# Substitutions in a minibinder against dihydroneopterin aldolase

The target is dihydroneopterin aldolase from Sutterellaceae.

Target sequence: MPWYTDSTLKNCRHIILKDIQKNMMIGAYEHEKLAPQPVVINVELFVQTSREEDCLENAYNYDEVIKAIDTVLGGGHIQLQETLVESIAQQLLENPLVQAVLVRSEKTNAYEQVKSAGVEIFKVRHDR

Starting minibinder: SMVDMYRKEARKMSSAELREKVILLTKAVKELEASGMDKRKTIRMHKAYIQVYKEVLAERAAQ

Structure prediction before any mutation:
Amino acid sequence: MPWYTDSTLKNCRHIILKDIQKNMMIGAYEHEKLAPQPVVINVELFVQTSREEDCLENAYNYDEVIKAIDTVLGGGHIQLQETLVESIAQQLLENPLVQAVLVRSEKTNAYEQVKSAGVEIFKVRHDR
Amino acid sequence: SMVDMYRKEARKMSSAELREKVILLTKAVKELEASGMDKRKTIRMHKAYIQVYKEVLAERAAQ
Repeated sequence: MPWYTDSTLKNCRHIILKDIQKNMMIGAYEHEKLAPQPVVINVELFVQTSREEDCLENAYNYDEVIKAIDTVLGGGHIQLQETLVESIAQQLLENPLVQAVLVRSEKTNAYEQVKSAGVEIFKVRHDR
Repeated sequence: SMVDMYRKEARKMSSAELREKVILLTKAVKELEASGMDKRKTIRMHKAYIQVYKEVLAERAAQ
């Protein structure tokens, strides 16, 4: 169902950070534990708006997305992309203005014939 | 570049860590090459790390 028909999400600001490129320790195979690999992360947020003004103090700070990703990566090797996206989503939902998030992670070097392999989740604050 | 990023990361590692990783990555490359699976992207990436780590070790030995 499109977000613009949802009673909570239709009045949220939809924020997009596209194709965030990271080099990270991820994967359950032994060869994946030896060196970082490229991962592309996509994040979309639905942030509750106030009536608002052109004012930085009232705006969601996009840097919070990069910071959340870096916090999760700072915890060391992650085995599953599912764990990565769940952890990022959990970090982003700590801000009470964030009503929903979409987080996708894609390994771009896992298979020669596959452009990327990954997972995507969508989490809504009140429907956990 | 990606190689420049790998080198910055490698310079934060001790020489003992770099030597250990070169050994483990070299073994992993040989195992992947023998496996019959198509892991060409992974092999290329591991070889790039091996080369960068060896370059950092060589720089340290020359100082």

All structures and binding effects here come from computation rather than measurement.

## His46Tyr

With His46Tyr in the binder's third helix, predicted affinity increases sharply. The histidine hydrogen-bonds to the backbone of target His31. Tyrosine keeps that bond and adds further hydrogen bonding and packing with His31, apparently outweighing binder Thr42's lost contact with the same residue. This mutant becomes the running best.

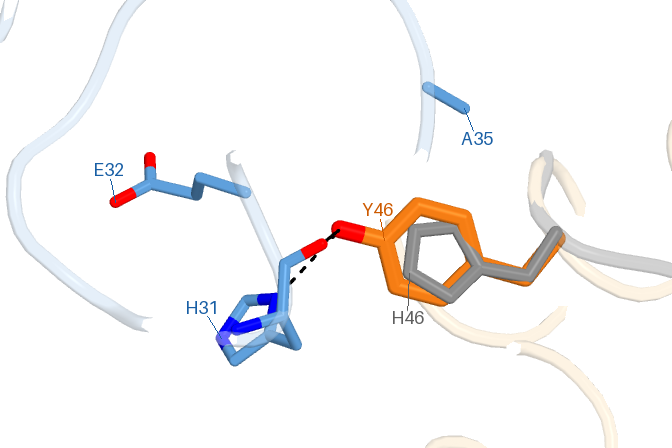
His46Tyr near target His31, Glu32 and Ala35, with the old side chain gray, the new one orange and target residues blue. Only one of the repeated predictions is pictured each time, with dashes for its possible hydrogen bonds; the discussion ignores those that don't recur across predictions.

## Leu24Glu

Leu24Glu, in the second helix, scores below the running best. Both side chains rest against target Leu34, but a carboxylate is probably a poorer neighbor for that nonpolar residue. Leucine stays.

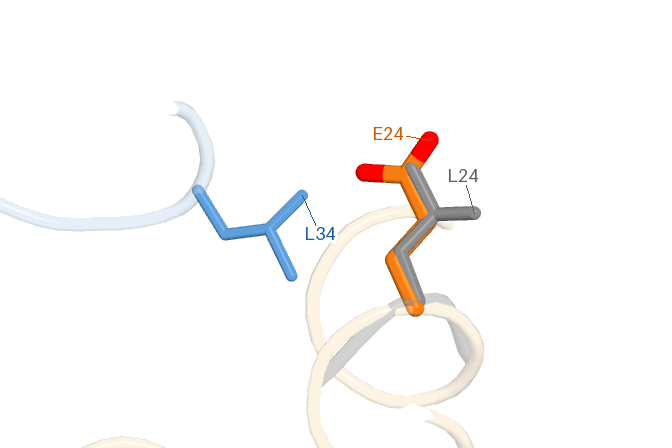
Leu24Glu beside target Leu34.

## Lys39Ser

The predicted effect of Lys39Ser is strongly negative. This binder loop lysine only grazes target Ala110 and Tyr111, yet with serine the binder can no longer be placed reliably. Such light contacts do not explain so large a loss.

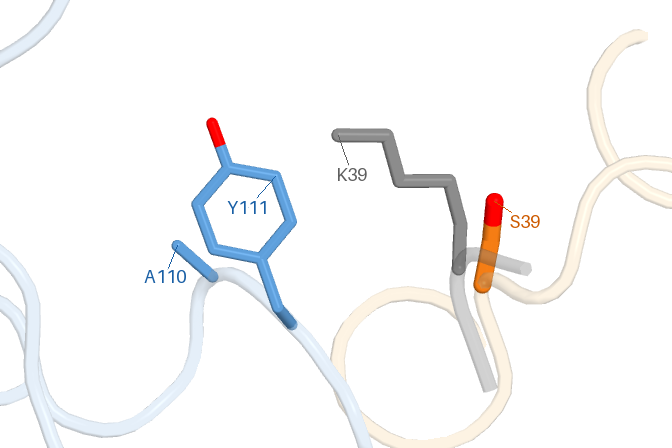
Lys39Ser, laid onto the earlier design's pose, near target Ala110 and Tyr111.

## Leu25Asn

Leu25Asn makes the modelled interaction much weaker. The leucine, in the second helix, lies against target Leu34, while the mutant's position on the target is uncertain. A small polar amide presumably cannot replace that hydrophobic contact.

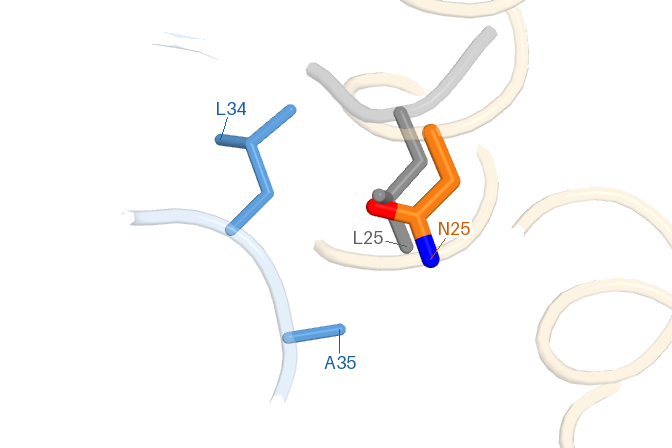
Leu25Asn near target Leu34 and Ala35.

## Met45Arg

Met45Arg, in the third helix, scores level with the running best. Like methionine, arginine leans on target Gln37, and it adds hydrogen bonds to the target's Pro36 backbone and Asn109. Binder Tyr49 and Lys41 lose their respective bonds to those same residues, so the gains may be just an exchange. Methionine remains.

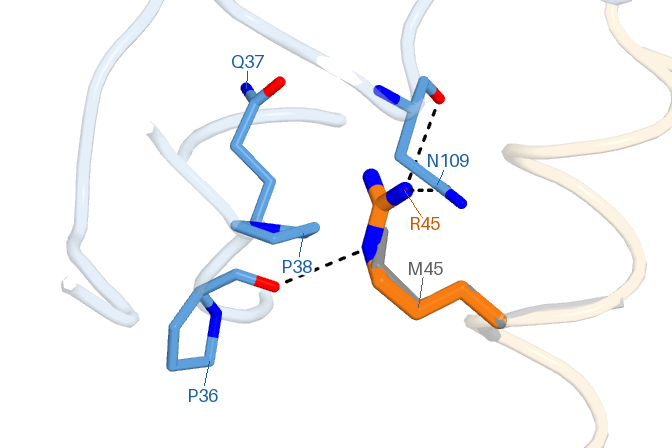
Met45Arg among target Pro36, Gln37, Pro38 and Asn109.

## Tyr49Arg

Tyr49Arg is far inferior by the score. This third-helix tyrosine covers target Ala35 and Pro36 and hydrogen-bonds to Asn23 and the Pro36 backbone. Arginine keeps the Ala35 contact and the backbone bond but loses the Asn23 bond and the proline packing, suggesting that a flexible chain is a poor stand-in for the ring.

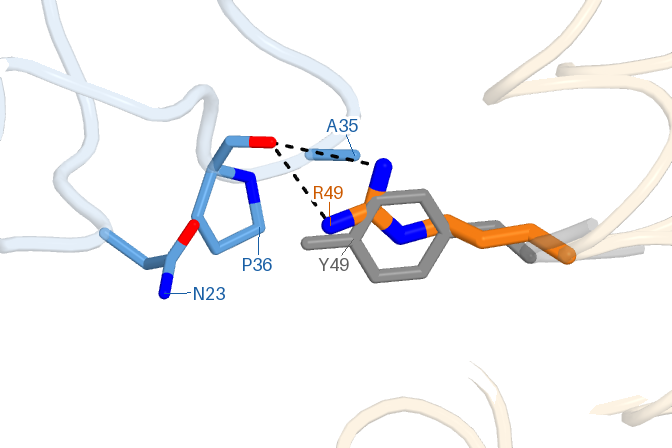
Tyr49Arg near target Asn23, Ala35 and Pro36.

## Tyr46Phe

Predicted affinity decreases with Tyr46Phe. Phenylalanine still sits against target His31 and also meets Ala35, but the tyrosine's hydrogen bonds to His31 are gone. Since the two differ only by a hydroxyl, that group appears to supply part of tyrosine's advantage.

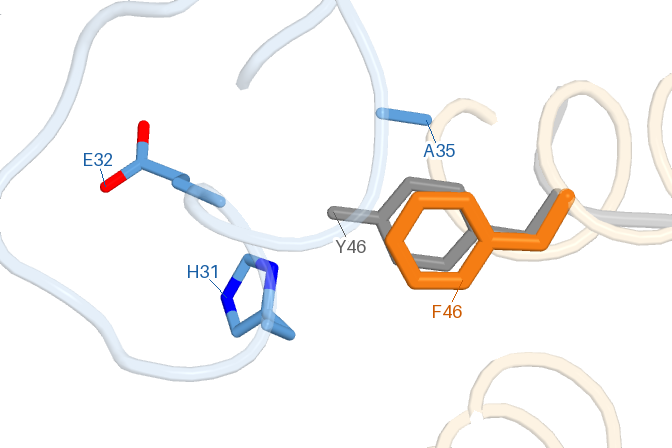
Tyr46Phe near target His31, Glu32 and Ala35.

## Leu32Ser

Leu32Ser scores far below the running best. From the second helix, leucine presses against the target's His31, whereas serine makes no lasting contact with the target. It is probably too short and polar to cover the histidine, and a new contact between binder Asp38 and target Glu112 does not compensate.

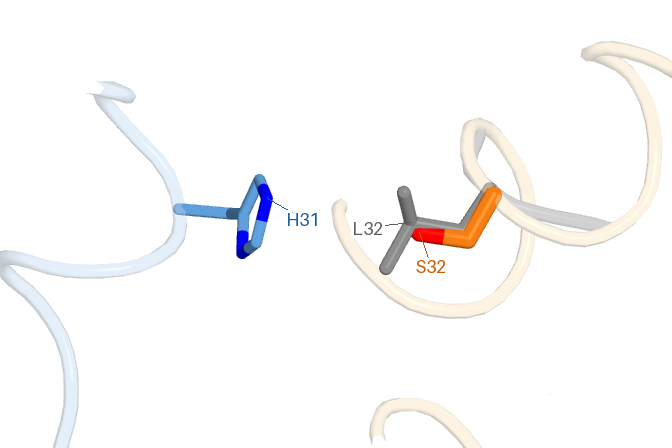
Leu32Ser beside target His31.

## Tyr49Phe

For Tyr49Phe, the predicted effect is negative. The ring still lies over target Ala35 and Pro36, but without the hydroxyl, the hydrogen bonds to Asn23 and the Pro36 backbone disappear. The loss is smaller than with arginine, suggesting that both ring and hydroxyl contribute.

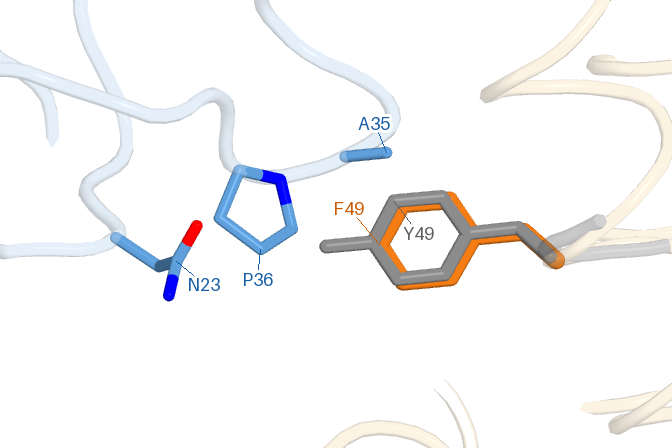
Tyr49Phe near target Asn23, Ala35 and Pro36.

## Tyr6Ile

The modelled interaction gets weaker with Tyr6Ile. This first-helix tyrosine merely brushes target Asn23, and isoleucine has no persistent target contact. The interface offers little explanation, though the ring might help support the binder's own fold.

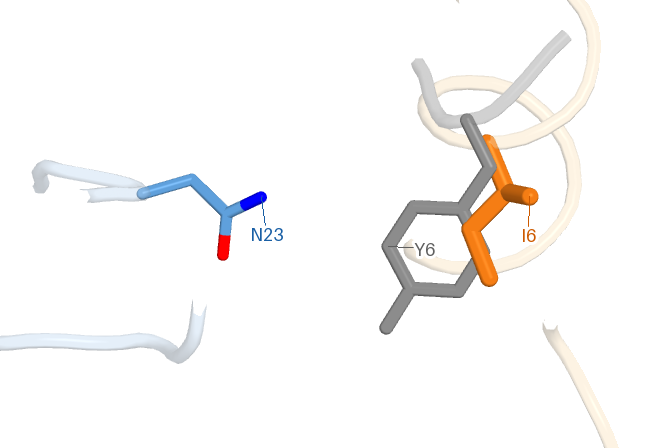
Tyr6Ile near target Asn23.

## Lys39Ile

Lys39Ile is inferior by the score. Of lysine's faint contacts with target Ala110 and Tyr111, isoleucine retains only the first. Binder Lys41 also loses a hydrogen bond to the Tyr111 backbone, while binder Tyr46 gains contact with target Ala35. As both serine and isoleucine fare worse, lysine's length or charge may matter in this loop.

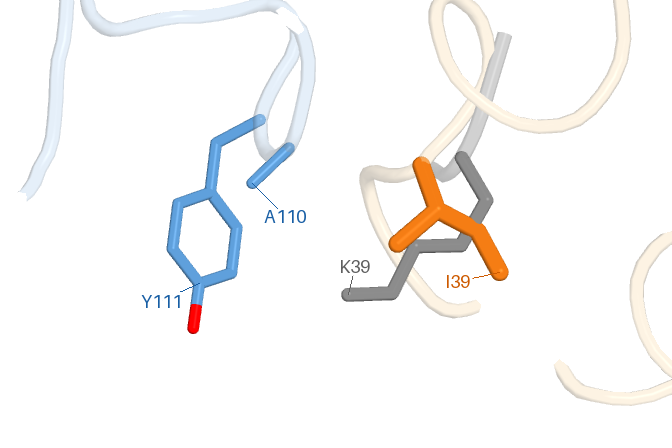
Lys39Ile near target Ala110 and Tyr111.

## Thr42Ala

Thr42Ala, in the third helix, has a positive predicted effect. Threonine hydrogen-bonds to the backbone of target Asn109, a residue that alanine only skims. Binder Lys41 also loses its backbone bond to Asn109, while binder Tyr46 gains packing against target Ala35. The contacts do not clearly explain the gain, but a smaller residue may let the helix settle better, and alanine is a good helix former. The running best now carries His46Tyr+Thr42Ala.

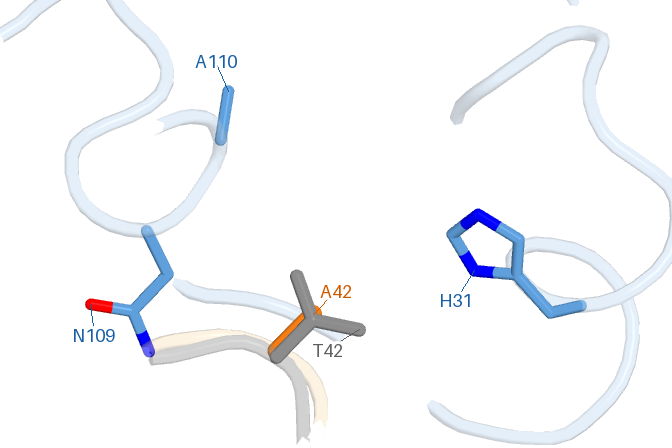
Thr42Ala near target His31, Asn109 and Ala110.

## Met45Arg on the Ala42 background

With Ala42 in place, Met45Arg leaves predicted affinity essentially unchanged. Arginine again preserves methionine's contact with target Gln37 and bonds to Asn109 and the Pro36 backbone. This time binder Lys41 gains contact with target Tyr111 but gives up hydrogen bonds with Thr108, Glu112 and Val114. Gains and losses again seem to cancel, and methionine is kept.

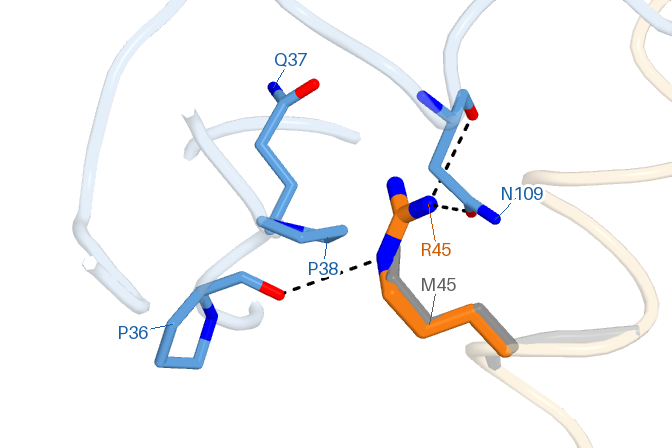
Met45Arg on the Ala42 background, among target Pro36, Gln37, Pro38 and Asn109.

## Ala34Lys

The predicted effect of Ala34Lys is neutral. Neither side chain at this second-helix position holds a contact with the target, which probably explains the tolerance. Around target Glu112, binder Asp38 gains a contact and binder Lys41 loses its backbone hydrogen bond. The substitution is not carried forward.

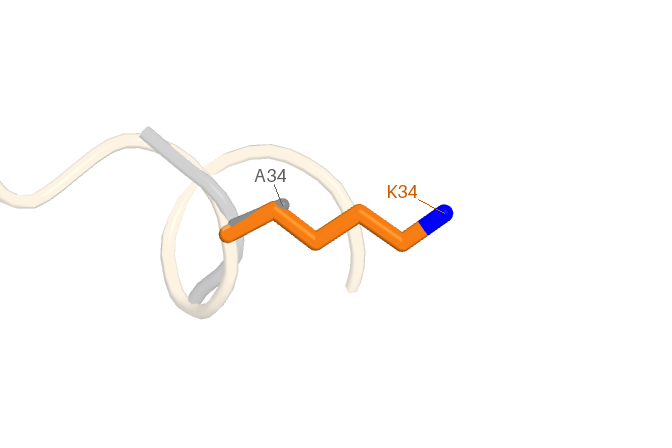
Ala34Lys, with no target residue close enough to draw.

## Tyr49Arg on the Ala42 background

Here Tyr49Arg makes predicted affinity decrease steeply. As before, arginine gives up tyrosine's bond to target Asn23 and its packing over Pro36. Binder Tyr46 also loses contact with target Ala35, and binder Lys41 its backbone bond to target Glu112. The preference for tyrosine holds on both backgrounds.

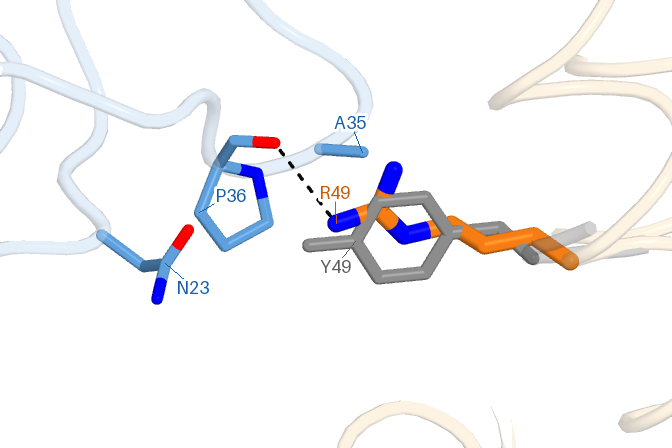
Tyr49Arg on the Ala42 background, near target Asn23, Ala35 and Pro36.

## Asp4Glu

Asp4Glu scores about the same as the running best. The swap preserves a negative charge in the first helix, where neither residue engages the target. Binder Lys41 trades its backbone bond to target Glu112 for contact with Tyr111, to no apparent effect. Aspartate stays.

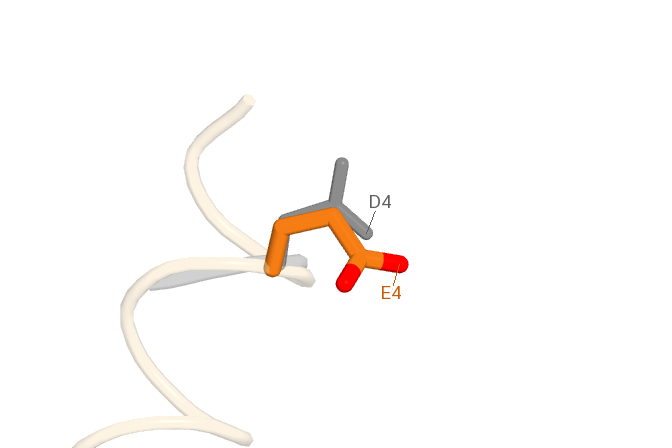
Asp4Glu, with no target residue close enough to draw.

## What this target wants from a binder

The best design overall is His46Tyr+Thr42Ala, which scores far above the start and has a confidently predicted interface.

Final sequence: SMVDMYRKEARKMSSAELREKVILLTKAVKELEASGMDKRKAIRMYKAYIQVYKEVLAERAAQ

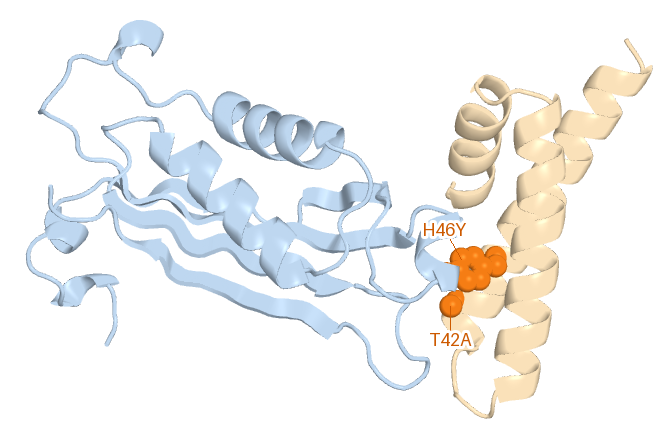
The final complex, with the target pale blue, the binder pale orange and the side chains of Ala42 and Tyr46 as orange spheres.

The predictions favor tyrosines at binder positions 46 and 49, each combining ring packing with hydrogen bonds. Tyr46 engages target His31 and Ala35, while Tyr49 spans target Asn23, Ala35 and Pro36. Phenylalanine falls short at both, and arginine at 49 is worse still.

They also favor leucines on the binder's second helix, with Leu24 and Leu25 against target Leu34 and Leu32 against target His31. The polar or charged replacements tried there are all ones to avoid.

Near the target's loop from Thr108 to Val114, alanine is preferred to threonine at binder position 42. Binder Lys41 hydrogen-bonds to this loop and binder Arg44 forms a salt bridge with its Glu112, though neither was varied. The binder's Lys39 and Tyr6 look worth keeping despite their faint contacts.

Binder position 45 accepts methionine or arginine, and positions 4 and 34 tolerate the substitutions tried. Extra hydrogen bonds alone do not guarantee higher predicted affinity, particularly when neighboring residues lose theirs.